# Antibody replacements against a FlgD/Vpr Ig-like domain-containing protein

The target, a bacterial FlgD/Vpr Ig-like domain-containing protein: MNPNTIIEFALPNRSMVTIDIFDITGRKVKTLVSQTLSAGYKQVSWDGTYENGGNVPSGIYLYRLKAGEFVETRKMMLLK

The starting Fv, with heavy (HC) and light (LC) chains each numbered sequentially: VH: QVQLQQSGAELVKPGASVKLSCKASGYTFTKYDINWVRQRPEQGLEWIGWIFPKHGLTQYNEKFKGKATLTTDTSSSTAYMQLSRLTSEDSAVYFCARESPSFYFDYWGQGTLVTVSA VL: DIVMTQSPATLSVTPGDRVSLSCRASQSIDTVLHWYQQKSHESPRLLIKYASTLHSGIPSRFSGSGSGSDFTLSINSVEPEDVGVYYCQNTPGNLFTFGAGTKLELK

A model of the two together, with the target as the first chain:
Amino acid sequence: MNPNTIIEFALPNRSMVTIDIFDITGRKVKTLVSQTLSAGYKQVSWDGTYENGGNVPSGIYLYRLKAGEFVETRKMMLLK
Amino acid sequence: QVQLQQSGAELVKPGASVKLSCKASGYTFTKYDINWVRQRPEQGLEWIGWIFPKHGLTQYNEKFKGKATLTTDTSSSTAYMQLSRLTSEDSAVYFCARESPSFYFDYWGQGTLVTVSA
Amino acid sequence: DIVMTQSPATLSVTPGDRVSLSCRASQSIDTVLHWYQQKSHESPRLLIKYASTLHSGIPSRFSGSGSGSDFTLSINSVEPEDVGVYYCQNTPGNLFTFGAGTKLELK
């Protein structure tokens, strides 16, 4: 079983946030979040789909969180 | 202190490719996206795409997919844009700009004029 | 995609005038809108961030307002050096969109 990838983060202040998913070659797969969010704890999941809804292959992916002056990139594994 | 120095003007023939450069200084190159913007004669600004140098992550305007390719060389703090299969419609000034993590372009290069002459 | 519509296309002014430039988004963008100025033969420069926040080093005669879909850039007393084209930009997410610009010129 491959659980959805869950991305958790905390915003100290109301901020414009993007969370983008990339394949290992650096090409964008999907935008999960693109909006202003209130302060506090946030949680978003990725179901392993492209922007158009098609399923991506199993493998390693990256996500990038941008929020205010904060930028974080992390690897994640998707198993199918 | 933050500077984006772009390469010089290019005169090229239709069908050719050109690679433009944008050398960054005065900040940590890998922490900021570099965006590219086209301005054709007497026209407005068109966003082409961005690259995040730390990992080579990119996003393109659909209009420019297949036309533009963004890369970086982190050892020289330089961003590049290659434009392929040039036509007269590609004659323009091309700017690079640094994007704040807060989603605005706070520093701009001086622009590179590309002229595609039949 | 979000379309940014700027009006008027050209605005002729006299130094000392108070002027307002309009930018309208095709759907709500909260306050995620930035303004840039481009003088003749120059690169654009950032003026206003997030609808109303003045960028560092920009003269206080510039101000911005609005939220949702209707935004205004104001210059409370135009100076000759303000001649140029003003662009609004929506910046959320994957794509960046510029308006077509408003040209500010002297009478």
């Amino acid at each position: 079983m491959n659980p959805n990838t869950i991305i958790e983060f905390a915003l100290p202040n109301r901020s414009m946030v993007t969370i983008d998913i990339f394949d290992i070659t650096g090409r964008k797969v999907k935008t999960l979040v693109s909006q202003t969010l209130s302060a506090g704890y946030k949680q978003v999941s990725w179901d392993g789909t492209y922007e158009n809804g098609g399923n991506v292959p199993s493998g390693i992916y990256l996500y990038r969180l941008k929020a205010g002056e904060f930028v974080e990139t992390r690897k994640m594994m998707l198993l199918k | 202190q933050v500077q984006l120095q772009q390469s010089g003007a290019e005169l090229v023939k239709p069908g050719a490719s050109v690679k433009l450069s944008c050398k960054a200084s005065g900040y940590t190159f890998t922490k900021y996206d570099i965006n590219w913007v086209r301005q054709r004669p007497e026209q407005g600004l068109e966003w082409i795409g961005w690259i995040f140098p730390k990992h080579g992550l990119t996003q393109y305007n659909e209009k420019f997919k297949g036309k533009a390719t963004l890369t970086t060389d982190t050892s020289s703090s330089t961003a590049y844009m290659q434009l392929s299969r040039l036509t007269s419609e590609d004659s323009a000034v091309y700017f690079c700009a640094r994007e704040s993590p807060s989603f605005y372009f706070d520093y701009w290069g001086q622009g590179t004029l590309v002229t595609v002459s039949a | 995609d979000i379309v940014m519509t700027q009006s008027p296309a050209t605005l002729s002014v006299t130094p000392g005038d108070r002027v307002s430039l309009s930018c309208r988004a095709s759907q709500s963008i909260d306050t995620v809108l930035h303004w840039y100025q481009q003088k003749s033969h120059e690169s654009p420069r950032l003026l206003i961030k997030y609808a109303s926040t003045l960028h560092s080093g920009i003269p206080s005669r510039f101000s911005g307002s609005g939220s949702g879909s209707d935004f205004t850039l104001s210059i409370n007393s135009v100076e000759p050096e303000d001649v140029g084209v003003y662009y609004c930009q929506n910046t959320p997410g994957n794509l960046f969109t510029f308006g077509a610009g408003t040209k500010l010129e002297l009478k």

All structures and changes in binding described here are predicted, not measured.

## LC N94Q

LC N94, in CDR-L3, only grazes target D20. How does N94Q alter the interaction?

Prediction: It is diminished relative to the parent, here the starting design. No reliable pose emerges. Glutamine keeps the amide but is longer and may fit less well, though so faint an original contact explains little.

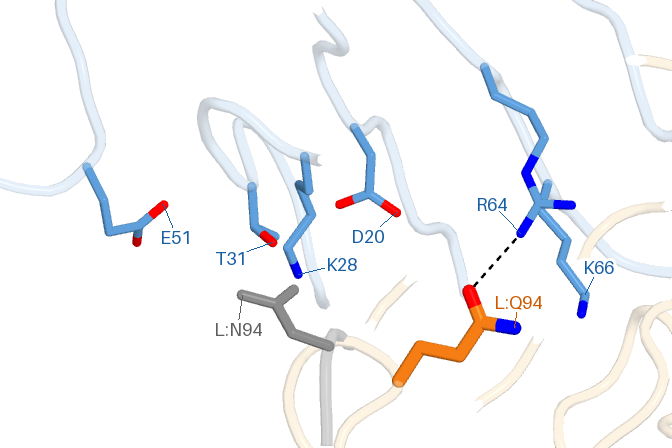
LC N94Q near target D20, R64 and K66, with the old side chain gray, the new one orange and target residues blue. Only one of the repeated predictions is pictured each time, with dashes for its possible hydrogen bonds; the discussion ignores those that don't recur across predictions.

## HC Y104R

HC Y104, in CDR-H3, brushes target E69. Does Y104R make a weaker binder?

Prediction: Not weaker, just about equivalent. Arginine forms a salt bridge with E69, and LC N94 gains a hydrogen bond to target K66, but HC F52 and P101 lose their packing against target V71. These changes may cancel out. The parent stays.

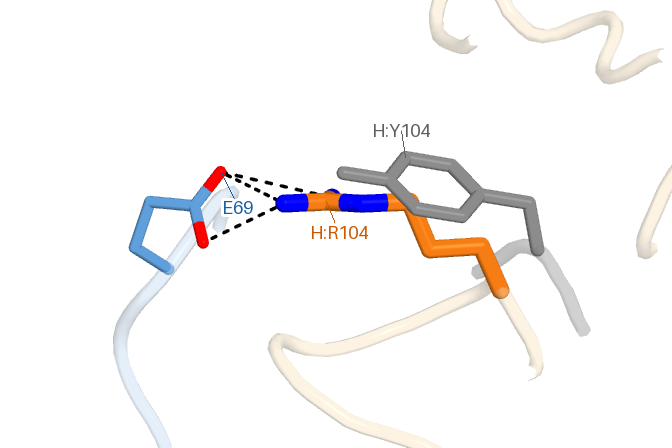
HC Y104R with target E69.

## HC L57Y and HC T58S

In CDR-H2, HC L57 rests against target F22, G26 and R64, while HC T58 hydrogen-bonds to G26, backbone to backbone. How do L57Y and T58S together alter recognition?

Prediction: Recognition worsens greatly, and the binder cannot be placed reliably. Serine could keep a backbone bond, so the bulky tyrosine is the likelier cause, but this candidate cannot separate them.

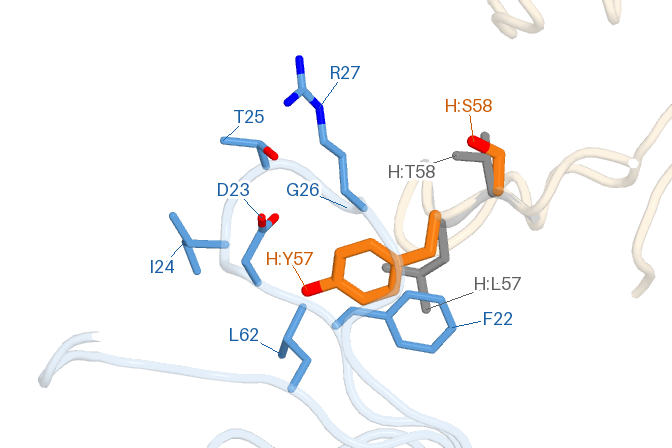
HC L57Y and T58S laid onto the parent's pose, near target F22, G26 and R27.

## HC Y104P and LC Y50R

HC Y104 has only its light contact with target E69, and LC Y50, in CDR-L2, lies against target M16. Would Y104P with Y50R raise or lower binding?

Prediction: Lower it sharply, most likely, with no dependable pose. Proline may distort CDR-H3, and arginine puts a charge where an aromatic ring covered methionine. Either could be responsible.

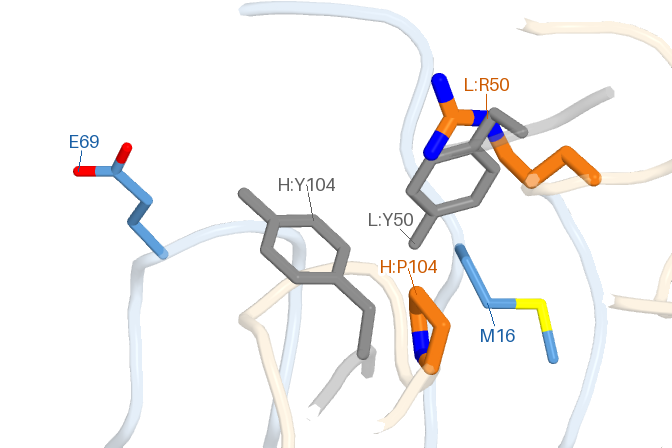
HC Y104P and LC Y50R with target E69 and M16.

## HC L57Y

This candidate changes only HC L57, the leucine against target F22, G26 and R64. Is L57Y an improvement on the parent?

Prediction: No, a large step backward, again without a trustworthy pose. Tyrosine alone is enough to do the damage, without T58S. Its rigid ring and hydroxyl probably fit poorly in a space that suits leucine.

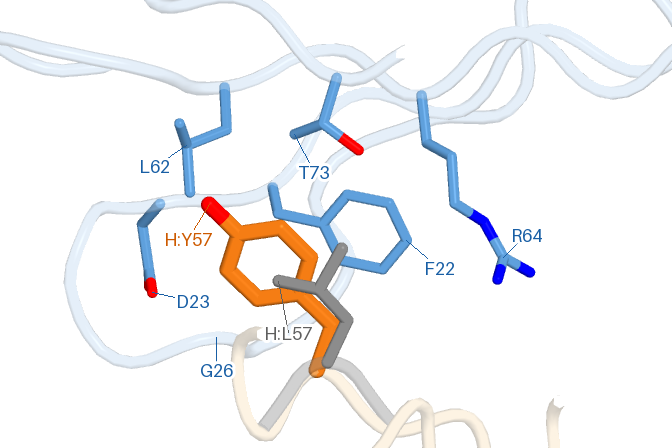
HC L57Y laid onto the parent's pose, near target F22, G26 and R64.

## HC Q59I and LC Y50S

HC Q59, in CDR-H2, lies along target K28 and hydrogen-bonds to it, while LC Y50 covers target M16. A colleague expects Q59I with Y50S to bind more poorly. Is that so?

Prediction: Yes, far more poorly, and its placement is uncertain. Isoleucine's side chain cannot hydrogen-bond to lysine, and serine offers methionine little surface. Both losses could contribute.

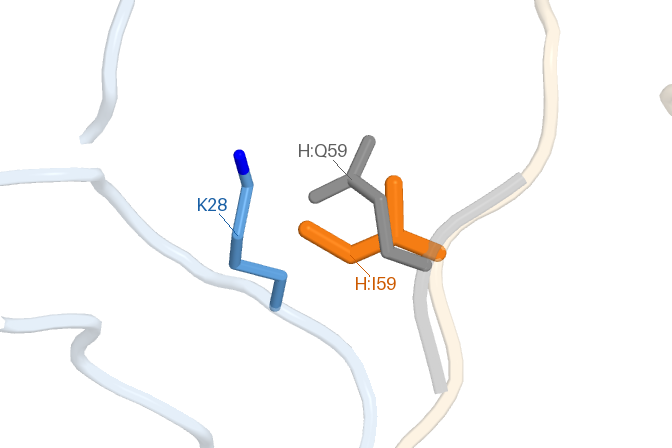
HC Q59I laid onto the parent's pose, with target K28.

## HC E99W

HC E99, in CDR-H3, forms a salt bridge with target K66. How does E99W alter the interaction?

Prediction: It is greatly diminished, with no convincing pose. Tryptophan removes the negative charge and adds a large ring, so lost charge pairing and crowding are both plausible causes.

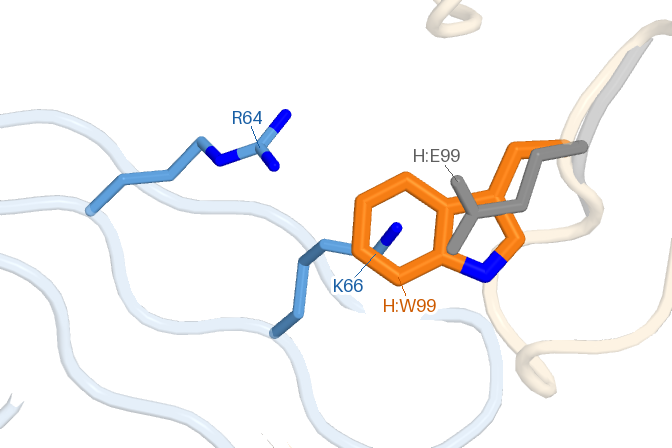
HC E99W laid onto the parent's pose, with target R64 and K66.

## HC T58N and HC Q59E

HC T58 bonds to target G26 through its backbone, and HC Q59 has a neutral hydrogen bond and packing with target K28. Do T58N and Q59E make a weaker binder?

Prediction: Not weaker; stronger, in fact. N58 keeps the backbone bond and also reaches G26's backbone with its side chain. E59 still lies along K28 and now forms a salt bridge with it. Elsewhere, HC H55 meets target L62, and the LC P92 backbone bonds to target S34.

Glutamate has nearly glutamine's shape, so it plausibly adds charge attraction without disturbing the fit, but neither replacement can take sole credit. Both are carried forward in the new parent.

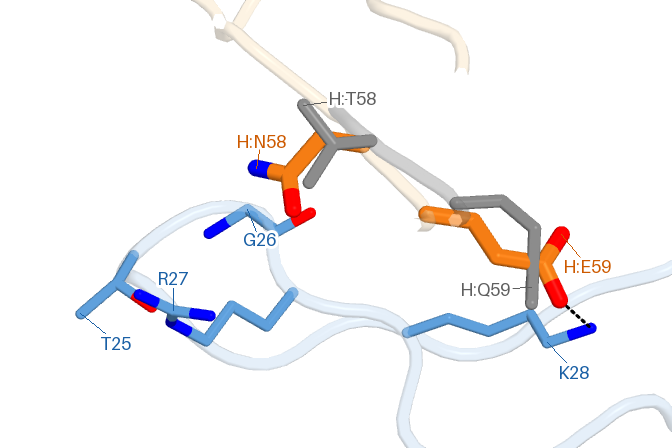
HC T58N and Q59E with target G26, R27 and K28.

## LC D30G

LC D30, in CDR-L1, forms a salt bridge with target R14. How does D30G alter recognition?

Prediction: Recognition worsens. Glycine makes no lasting contact with the target. The missing charge pair is the simplest explanation, although a more flexible loop may contribute.

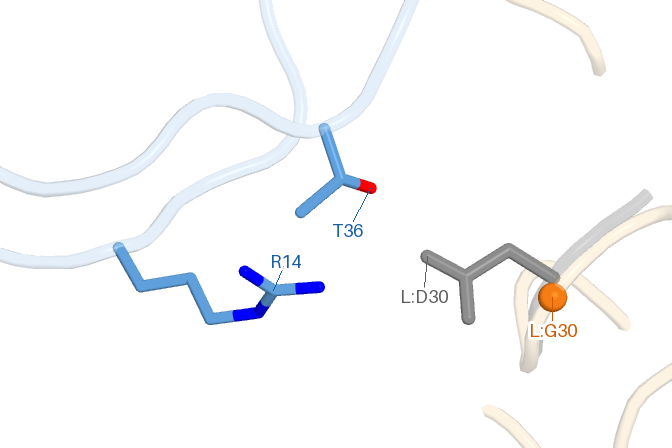
LC D30G with target R14 and T36.

## HC D33N and LC V32F

HC D33, in CDR-H1, forms salt bridges with target R64 and K66, and LC V32, in CDR-L1, touches target M16. Would D33N with V32F raise or lower binding?

Prediction: Lower it a great deal, most likely, with no secure pose. Asparagine keeps aspartate's shape but loses the charge that suits these basic residues, while phenylalanine may crowd M16. Their effects cannot be separated.

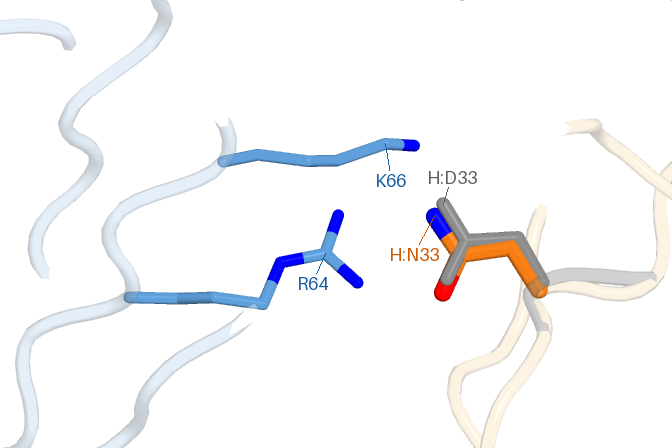
HC D33N laid onto the parent's pose, with target R64 and K66.

## HC L57S

In the current parent, HC L57 sits against target F22 and R64. Is L57S an improvement?

Prediction: No, a major step backward, and no reliable arrangement is found. Small, polar serine probably leaves F22 poorly covered. Since the larger tyrosine also fares badly, the site seems to need a matching nonpolar shape.

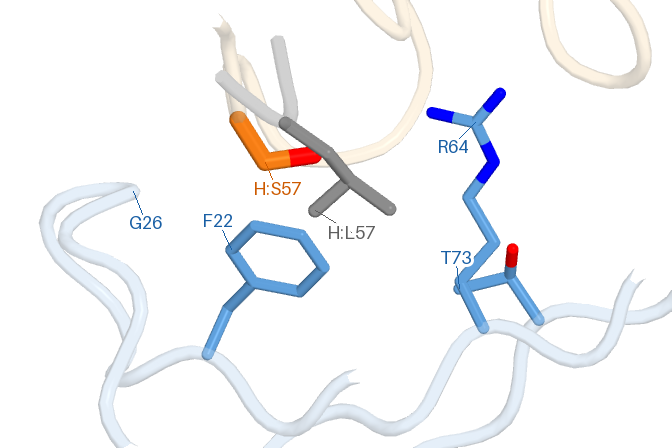
HC L57S near target F22, G26 and R64.

## HC P101D

HC P101, in CDR-H3, nestles against target E69 and V71. A colleague expects P101D to bind more poorly than the parent. Do you agree?

Prediction: Yes, much more poorly. The binder shifts: D101 touches target G68 and E69 but not V71, and HC H55 loses target L62. Aspartate likely repels E69 and is a poor partner for valine. Losing proline may also loosen the loop.

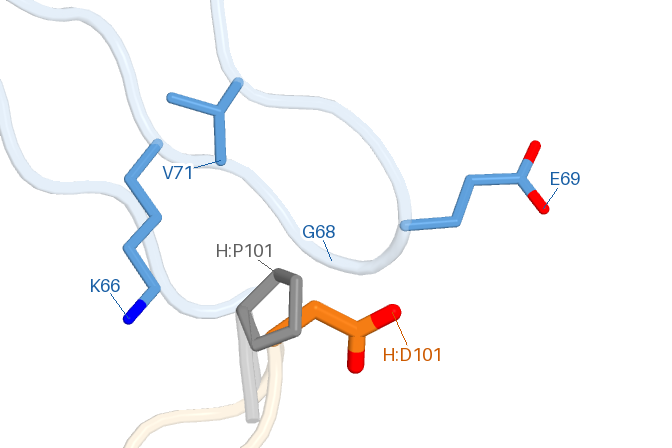
HC P101D with target G68, E69 and V71.

## LC P92A

LC P92, in CDR-L3, hydrogen-bonds to target S34 through its backbone. How does P92A alter the interaction?

Prediction: It is severely diminished, leaving the pose in doubt. Alanine could make the same bond, so the contact does not explain this. Proline's ring may be holding CDR-L3 in a useful shape.

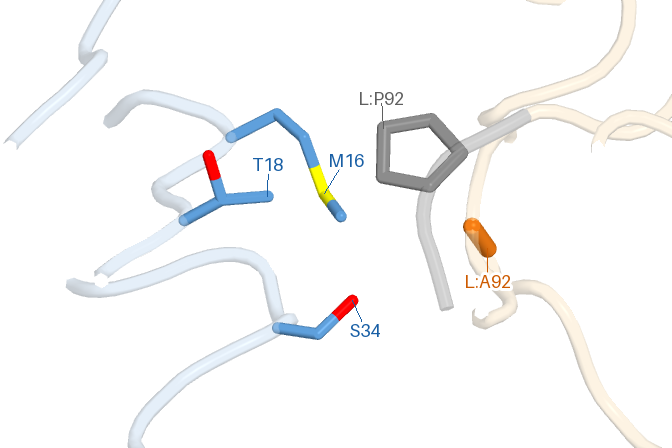
LC P92A laid onto the parent's pose, near target M16, T18 and S34.

## HC F52D and HC L57H

In CDR-H2, HC F52 presses against target R64 and V71, and HC L57 against target F22 and R64. Do F52D and L57H make a weaker binder?

Prediction: Yes, a far weaker one, with no credible pose. Aspartate might pair with R64, but it gives up the aromatic surface against V71, and histidine puts a polar ring beside F22. Lost nonpolar packing at either position could account for the result.

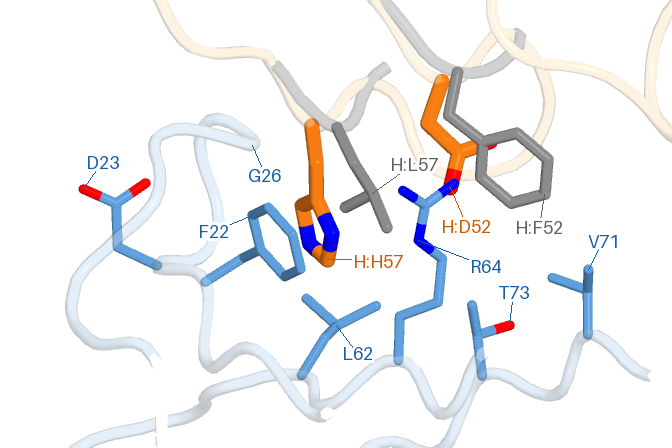
HC F52D and L57H laid onto the parent's pose, near target F22, R64 and V71.

## HC L57N

This candidate alters only HC L57, which contacts target F22 and R64. How does L57N alter recognition?

Prediction: Recognition worsens drastically, and the binder has no well-defined position. Asparagine is close to leucine in size and branching, but polar. Together with the tyrosine and serine results, this suggests that hydrophobic character matters here as well as fit.

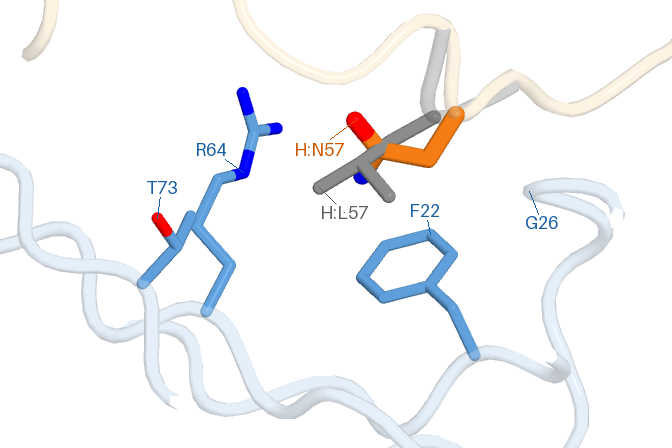
HC L57N near target F22, G26 and R64.

## HC N58Q

HC N58 hydrogen-bonds to the backbone of target G26 through both its backbone and its side chain. Would N58Q raise or lower binding?

Prediction: Neither; binding likely stays about the same. Q58 keeps only the backbone bond. HC F52 gains target T73, and LC N94 bonds to target T18 and K66, while LC P92 loses its bond to target S34. Either asparagine's side-chain bond matters little or the gains offset it. The parent keeps N58.

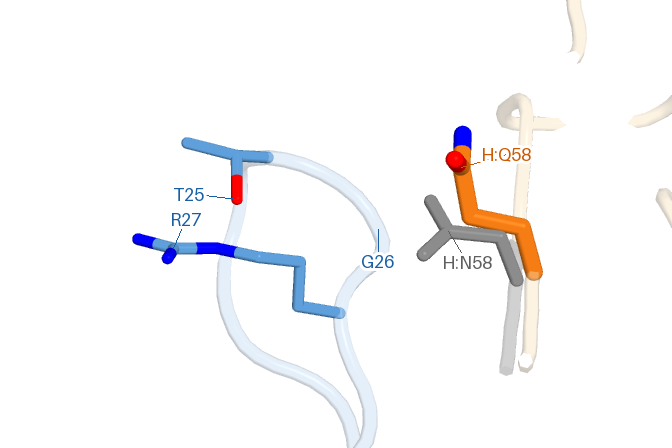
HC N58Q with target T25, G26 and R27.

## HC N58Y

HC N58, with its backbone and side-chain bonds to target G26, now becomes tyrosine. Is N58Y an improvement on the parent?

Prediction: Yes, an improvement, and it is carried forward. Y58 keeps the backbone bond, gives up the side-chain bond and packs against target G26 and R27. Its broad ring probably covers this loop better than either amide does.

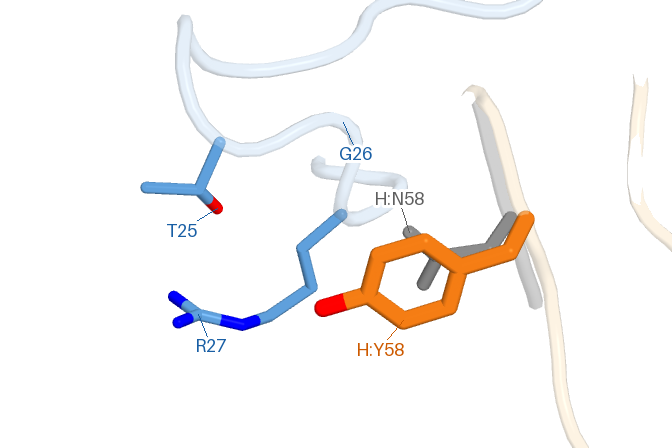
HC N58Y with target T25, G26 and R27.

## The final design

The best design overall carries HC T58Y, reached by way of asparagine, and HC Q59E. It is predicted to bind far better than the starting design, with moderate confidence in the modelled interface.

Its sequence: VH: QVQLQQSGAELVKPGASVKLSCKASGYTFTKYDINWVRQRPEQGLEWIGWIFPKHGLYEYNEKFKGKATLTTDTSSSTAYMQLSRLTSEDSAVYFCARESPSFYFDYWGQGTLVTVSA VL: DIVMTQSPATLSVTPGDRVSLSCRASQSIDTVLHWYQQKSHESPRLLIKYASTLHSGIPSRFSGSGSGSDFTLSINSVEPEDVGVYYCQNTPGNLFTFGAGTKLELK

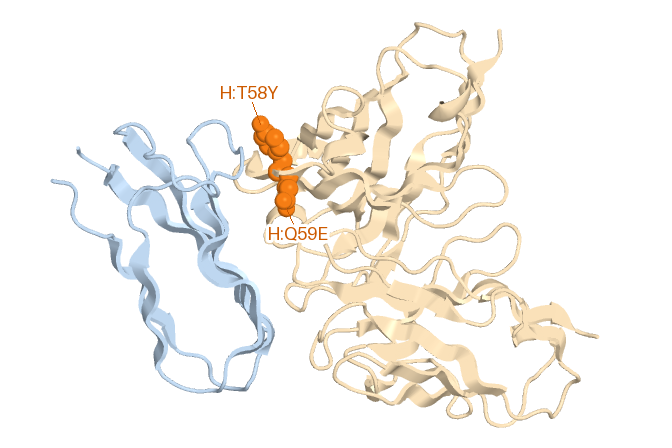
The whole final complex, with the target pale blue, the binder pale orange and the changed side chains at HC 58 and 59 as orange spheres.

## What this target wants from a binder

The predictions favor acidic side chains opposite the target's basic ones: HC D33 at R64 and K66, HC E99 at K66, HC E59 at K28 and LC D30 at R14. Single replacements support the acids at HC 99 and LC 30, while the evidence for HC 33 and 59 comes from paired changes.

They also favor closely fitted nonpolar packing. Leucine at HC 57, against target F22 and R64, outperforms every alternative tried. Next door, HC 58 does best with a tyrosine ring against target G26 and R27, keeping its backbone bond to G26. HC F52 covers target R64 and V71, and LC V32 and Y50 meet target M16, though none of these is changed alone. HC W50, H55, S102 and F103 also carry the modelled interface but are untested.

The predictions argue against polar or bulkier residues at HC 57, an acid at HC 101 beside target E69, and longer glutamine at LC 94. They favor keeping the prolines at HC 101 and LC 92, probably in part for loop shape. Finally, a new salt bridge, such as that from HC R104 to target E69, need not improve predicted binding when packing is lost elsewhere.